# A two-helix minibinder against an AbiEii/AbiGii toxin

The target is a bacterial nucleotidyl transferase of the AbiEii/AbiGii toxin family.

Target sequence: MELLKQHEQFEMHVLSDLQSARLLEKLIFGGDTMLRLCHELNRYSVDLDFYLKKRQDEKIITERLENVFDPSYQIRDFQKKRNTILLEISTMQFPRKLKLEINTNYQYSEVEQSIAWSQYSNIQVMVSTISLPKMMELKINALLDRKEIRDAFDLEFMIRRGIQFDYPIETIHELRKVIAAFKQNDYKVKLGSIISTEDRRYYNENKFKFLIQHLNYIESKK

Starting binder, 63 residues: DFMRESHRHFRRTQLRKARLFLKAVQRLLRRVKRSGGPDSKRIQALLRKIIRETRARIRRLQR

The two are predicted to dock like this:
């Protein structure tokens, strides 16, 4: 847990550096760490995921990223792929490497303004984000595709936050099937390593009972 | 029952974090006021909206 708290401080430092360099304003913050830093997701998340606002800025972002982080950080990897910029950095201040990913081939019509913050940092950063409803859509698709327990945790979180689940009965059936397939190792190790001790006990005992009950309720009303 | 206890625990945790967030946004608003940059009025309006929404959320979590 201490390493994850320090890593969250690193995430906030990097967001601040991107803001100071006037690069953050060209980006839309997304992924699990956006849920963590902007919406108080109750698990740790370790990567920074972005979408490029305007494809025309791809060249300038690619050229300037090295200058933003050099010499304050070590650039461990920097790849420009067809639709993605990948960057991995480190610094002596923090024990773990930080991965950034920028999707350069995605268009959003629903962008929000949020505050990225952490209880472990004195930094606050204003940032454009994808919306929570869109995030729920992305998480459902990811959960059904890759069947990872953290995606079920995040879906349950968004439901607890009051985001409306408005998807077909077929989606409910597929979700229940995926959730039922999680094994003890998924709960104890994969989820348990990124949540609090109290939440570990809860999920080991109850699994996704709250999420399943909510899905059952929605189905009953159709 | 377990559903009520699970929901209560989640709300308590969210309430604590919402209060910390409110303090963080208020600090950010003060810094923006001091800096007085060209977008200061627009940013202040957005931060005040966020503060109002966060206060409303805190009230809901207390119920």
């Amino acid at each position: 847990m201490e390493l994850l708290k320090q890593h969250e401080q690193f995430e906030m430092h990097v967001l601040s550096d991107l803001q100071s360099a006037r690069l953050l304003e060209k980006l839309i913050f997304g992924g699990d760490t956006m849920l963590r830093l902007c919406h108080e997701l109750n698990r740790y998340s370790v990567d920074l995921d972005f979408y490029l606002k305007k494809r025309q800025d791809e060249k300038i972002i690619t050229e300037r990223l090295e200058n933003v982080f050099d010499p304050s950080y070590q650039i461990r990897d920097f790849q420009k792929k067809r639709n993605t910029i990948l960057l991995e950095i480190s610094t002596m201040q923090f024990p773990r490497k930080l991965k950034l990913e920028i999707n350069t081939n995605y268009q959003y019509s629903e962008v929000e303004q949020s505050i990225a913050w952490s209880q472990y940092s004195n930094i606050q950063v204003m940032v454009s984000t994808i919306s929570l409803p869109k995030m729920m859509e992305l998480k459902i698709n990811a959960l059904l595709d890759r069947k990872e327990i953290r995606d079920a945790f995040d879906l349950e979180f968004m439901i607890r936050r009051g985001i409306q689940f408005d998807y077909p009965i077929e989606t409910i059936h597929e979700l229940r099937k995926v959730i039922a397939a999680f094994k003890q190792n998924d709960y104890k190790v994969k989820l348990g390593s990124i949540i609090s001790t109290e939440d570990r006990r809860y999920y080991n005992e109850n699994k996704f009972k709250f999420l399943i009950q909510h899905l059952n309720y929605i189905e009953s009303k159709k | 029952d377990f559903m009520r206890e699970s929901h209560r625990h989640f709300r308590r945790t969210q309430l604590r974090k919402a209060r910390l967030f409110l303090k963080a946004v208020q600090r950010l608003l003060r810094r923006v006021k001091r800096s007085g940059g060209p977008d200061s009025k627009r940013i202040q309006a957005l931060l005040r909206k966020i503060i109002r929404e966060t206060r409303a959320r805190i009230r809901r979590l207390q119920r």

The binder's first helix runs from target Y202 and F210, past R160 and E40, to W117. Its second helix meets target strands at I115 and M126. All structures and binding outcomes here are computed, not measured.

Each trial mutates the current lead, initially the starting binder. Residues belong to the binder unless marked as the target's.

## The first helix and the target's strands

Q: Do F2Y, H7Y and L20A leave predicted affinity intact?

A: No, it drops sharply. In the lead, F2 rests on target Y202, N206 and K209, H7 grazes target F210, and L20 covers target W117. Alanine offers less hydrophobic surface, but the variant has no reliable pose to reveal the cause.

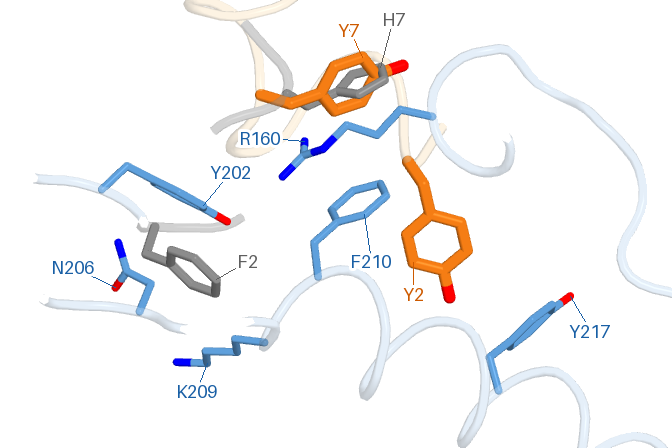
F2Y and H7Y overlaid on the earlier pose near target Y202 and F210, with old side chains gray, new ones orange and target residues blue. These views use one predicted model apiece and draw its polar contacts as dashes; the discussion ignores those that don't recur across predictions.

Q: Is the T13I, K17R, L46F variant predicted to bind worse than the current lead?

A: No, better, and it becomes the lead. F46 adds target I115 to leucine's contacts with target Q113 and M126, plausibly covering this hydrophobic patch more fully. I13 newly brushes target N42 and D199, while R17, like lysine, lies against target E40.

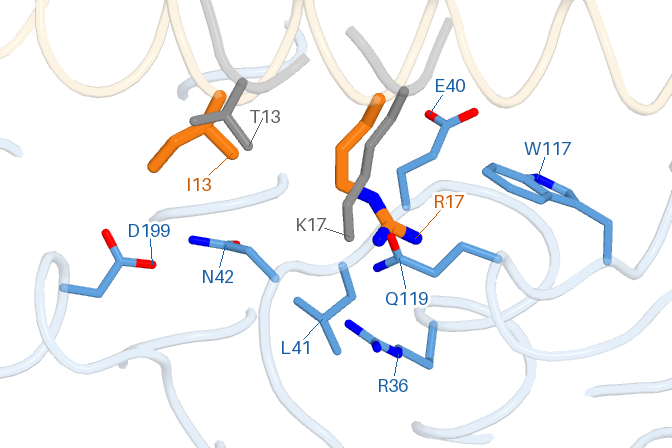
K17R and T13I near target R36, E40, N42 and D199.

Q: True or false: L20E, V25G, I43H and F46R together change predicted binding very little.

A: True, so the lead stays. E20 keeps target W117 but loses Q119, H43 still meets target M126, and G25 and R46 largely give up target I115. New contacts elsewhere, including H7 against target F210, may compensate.

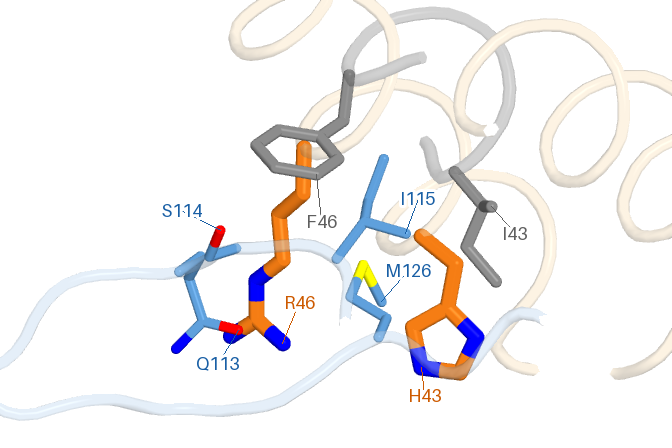
F46R and I43H beside target Q113, I115 and M126.

## The middle of the first helix

Q: Is the H9Y, F10D, Q14Y variant predicted to hold the target more tightly?

A: Seemingly not; its grip loosens. Both tyrosines hydrogen-bond to target N42, and D10 forms a salt bridge with target R160. These gains may not repay the loss of F10's packing on target Y202 and Y203 and H9's hydrogen bond to target D199.

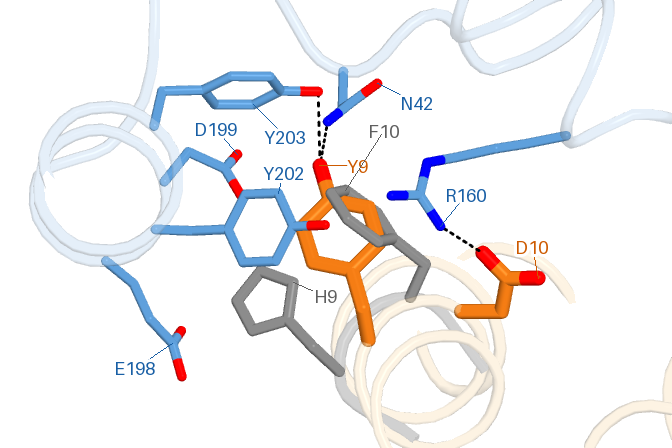
H9Y and F10D among target N42, R160, D199 and Y202.

Q: Would you kindly say whether R17K with F21A is a predicted improvement?

A: Yes, and both are carried forward. K17 keeps arginine's contacts. A21 still touches target W117 but leaves I115, while H7 gains target F210. Removing the ring may let the helix settle differently, though neither mutation is tested alone.

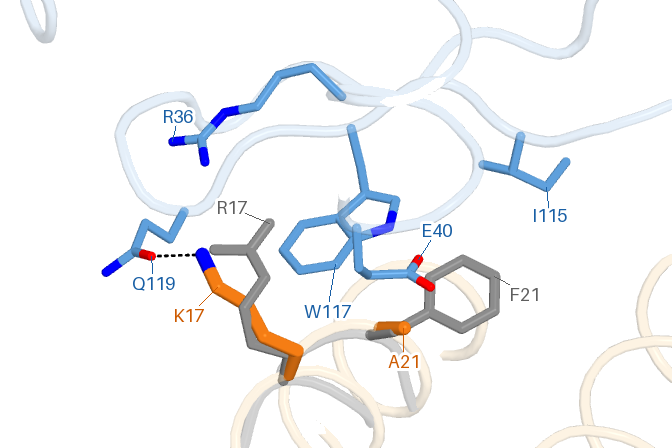
R17K and F21A near target E40, I115 and W117.

Q: Does predicted affinity survive F10W and A24V intact?

A: No, it drops. W10 trades target Y202 and Y203 for F157 and R161, and V24 adds target Q124. V25 and L28 lose target I115, suggesting that the extra bulk shifts the helix.

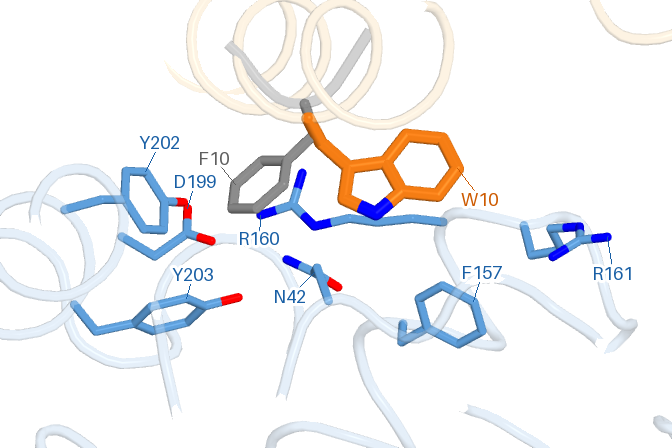
F10W among target F157, R160, R161 and Y202.

Q: Is the K17Y, L20F, L47F variant worse in predicted binding?

A: Yes, much worse. Y17 replaces a positive charge near target R36 with a hydrogen bond, F20 keeps target W117 and Q119, and F47 adds target M126. These favorable-looking contacts do not explain the decline.

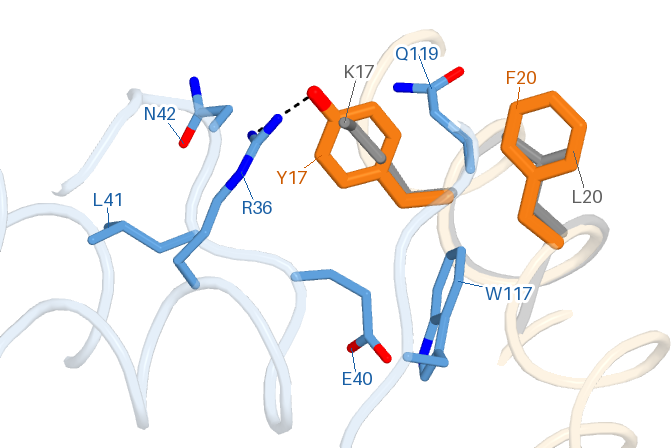
K17Y and L20F near target R36, E40, W117 and Q119.

Q: True or false: R12E, I13L, L20F and R57K barely alter predicted binding.

A: False; it deteriorates greatly. None of the new residues holds a steady contact. The salt bridges from R12 to target E198 and R57 to target E40 vanish, as does packing at position 20. Repulsion between E12 and target E198 may contribute.

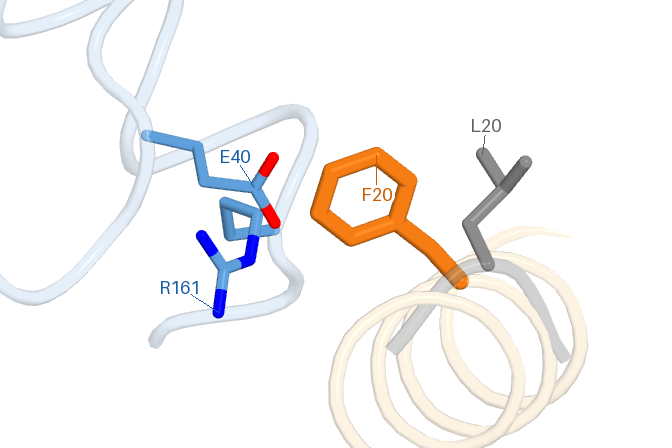
L20F with target E40 and R161, the old binder overlaid on the new pose.

## Around target R160, E198 and F210

Q: Does the H7W, F10Y, K17R, L28F variant hold on more tightly in the model?

A: Seemingly yes, and it takes the lead. The broader W7 ring spans target R160 as well as F210. R17 adds a hydrogen bond to target E40's backbone and packs against target N42. Y10 retains only target R160, and F28 keeps leucine's partners. Credit cannot be divided among them.

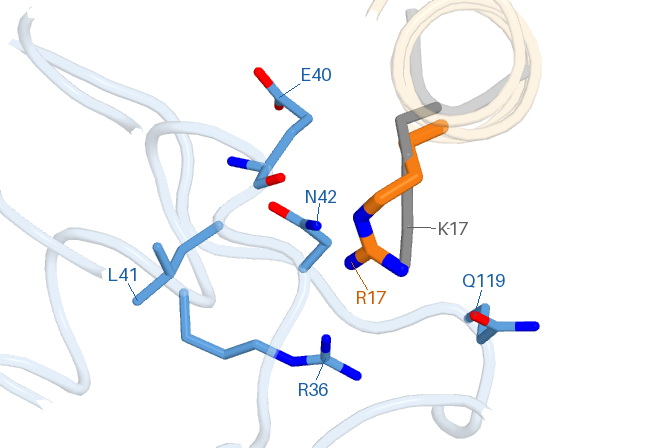
K17R beside target R36, E40 and N42.

Q: Could you tell me whether S6G with A21S is a predicted improvement?

A: No, it is a large step backward. G6 keeps a backbone hydrogen bond but loses serine's side-chain bonds to target R160 and Y202, and W7 loses its packing. Glycine may also loosen the helix. S21 gains hydrogen bonds to target E40 and W117, apparently without compensating.

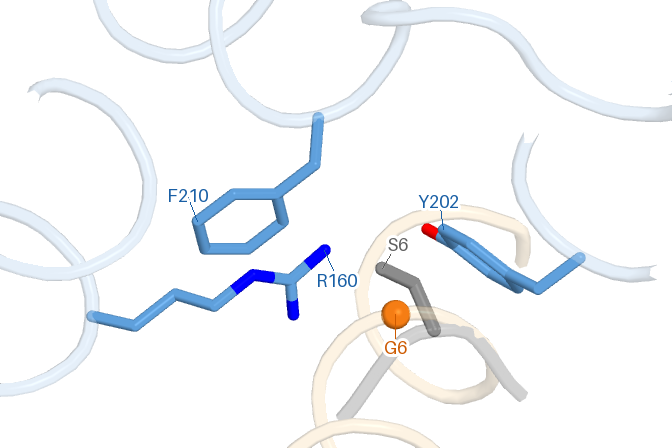
S6G beside target R160, Y202 and F210.

Q: Do M3N, R12Q, R16E and F46L preserve predicted affinity?

A: No, it falls. The shorter, polar N3 leaves target F210. Replacing both arginines removes their salt bridges to target E198, and L46 retains only M126 of the target's strand patch. Any of these losses could matter.

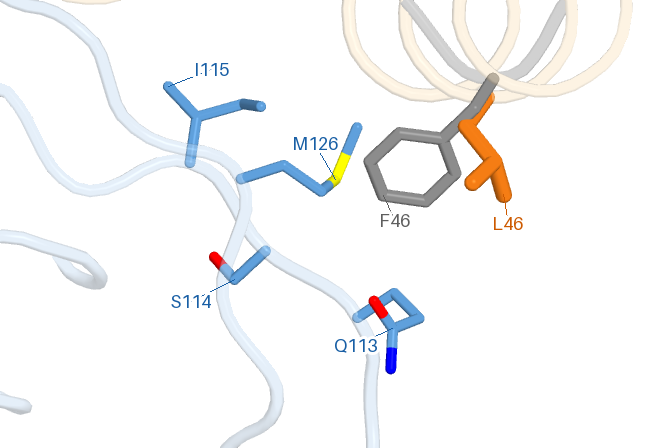
F46L against target Q113, S114, I115 and M126.

Q: Is the F2M, R12K, L20I, A21L variant expected to bind worse?

A: Yes, far worse. M2 touches only target K209, whereas the ring also reached N206, F210 and Q213, a plausible source of the loss. K12 and I20 keep their partners, but L21 leaves target E40, and R16 loses its salt bridge.

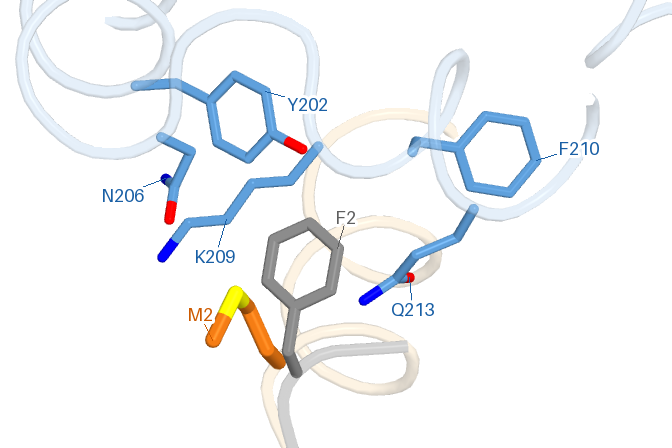
F2M near target N206, K209, F210 and Q213.

## Around target E40 and the second helix

Q: True or false: A21K and F28L leave predicted binding almost unchanged.

A: True, and the lead stands. K21 gains a hydrogen bond to target C38's backbone and a salt bridge to target E40. However, it nears the positive target R161, and R57 loses its own bridge to target E40, so the effects may cancel. L28 keeps target I115 and Q124.

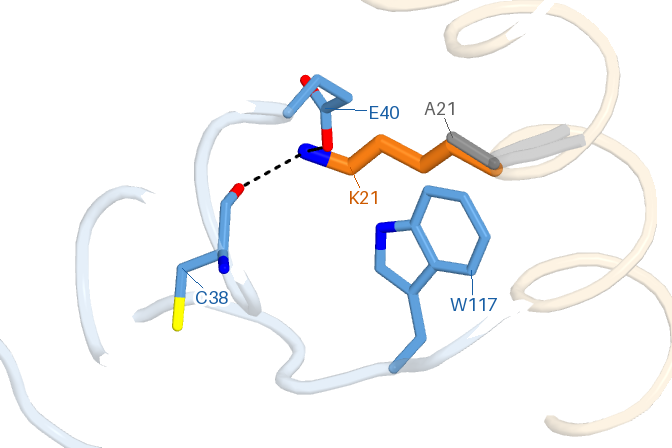
A21K beside target C38, E40 and W117.

Q: Is a tighter hold predicted with F2Y, I13T, R17M and V25T?

A: Seemingly not; the hold weakens. Y2 hydrogen-bonds to target F210's backbone, but M17 cannot make arginine's bond to target E40. T13 loses packing on target N42 and E198, and T25 leaves target I115, perhaps because threonine is less hydrophobic.

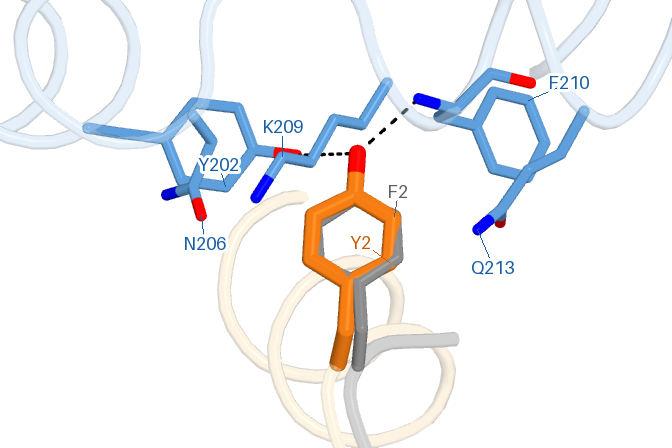
F2Y near target N206, K209, F210 and Q213.

Q: Would you say whether R17Y, L20Y and A21V make a predicted improvement?

A: No, a step backward. Y20 and V21 keep their predecessors' partners. Y17 hydrogen-bonds to target R36 instead of E40's backbone, and R57's salt bridge disappears. Poorer pairing with the acidic target E40 may be responsible.

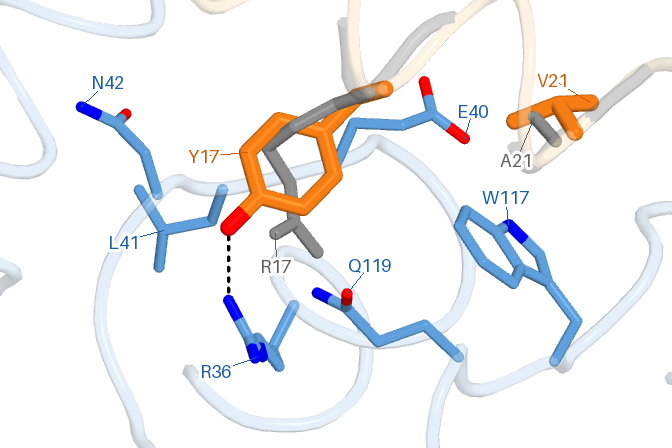
R17Y and A21V near target R36, E40 and W117.

Q: Do R16E, R31A, F46I and R57L leave predicted affinity intact?

A: No, it declines. Losing the arginines removes salt bridges to target E198 and E40 and a hydrogen bond to target Q124. The smaller I46 reaches only target M126, so both polar and hydrophobic losses may contribute.

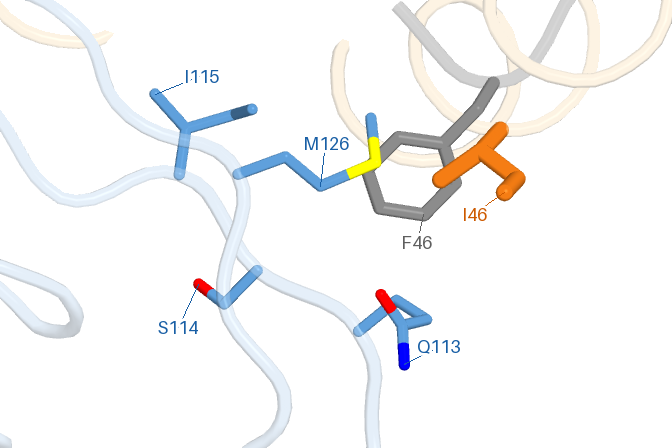
F46I against target Q113, S114, I115 and M126.

## The whole interface

The best design comes from trial 9 and carries H7W, F10Y, T13I, K17R, F21A, L28F and L46F. It is predicted to bind far better than the start, with a confidently modelled interface.

Final sequence: DFMRESWRHYRRIQLRRARLALKAVQRFLRRVKRSGGPDSKRIQAFLRKIIRETRARIRRLQR

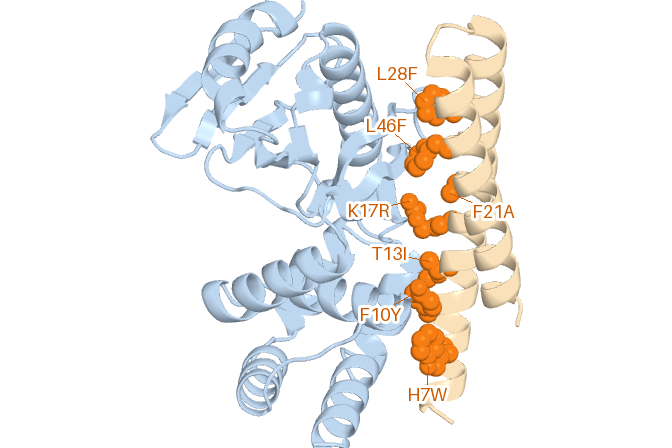
The final complex, with the target pale blue, the binder pale orange and side chains that differ from the start as orange spheres.

Because mutations come in groups, single-position preferences are inferences. The predictions favor aromatic F2 and W7, with M3, around target F210, and a small hydrogen-bonding S6 between target R160 and Y202. They favor H9 by target D199, phenylalanine or tyrosine at 10, and I13 against target N42. Arginines at 12 and 16 suit target E198, while positive side chains at 17 and 57 suit target E40. L20 and A21 cover target W117, and V25, F28 and F46 cover target I115, although positions 21 and 28 accept lysine and leucine together.

The predictions discourage glycine at 6, acidic residues facing target E198, tyrosine at 17, aromatics at 20, and trading the ring at 2 or 46 for a nonpolar, nonaromatic side chain. Extra hydrogen bonds alone do not ensure better predicted binding.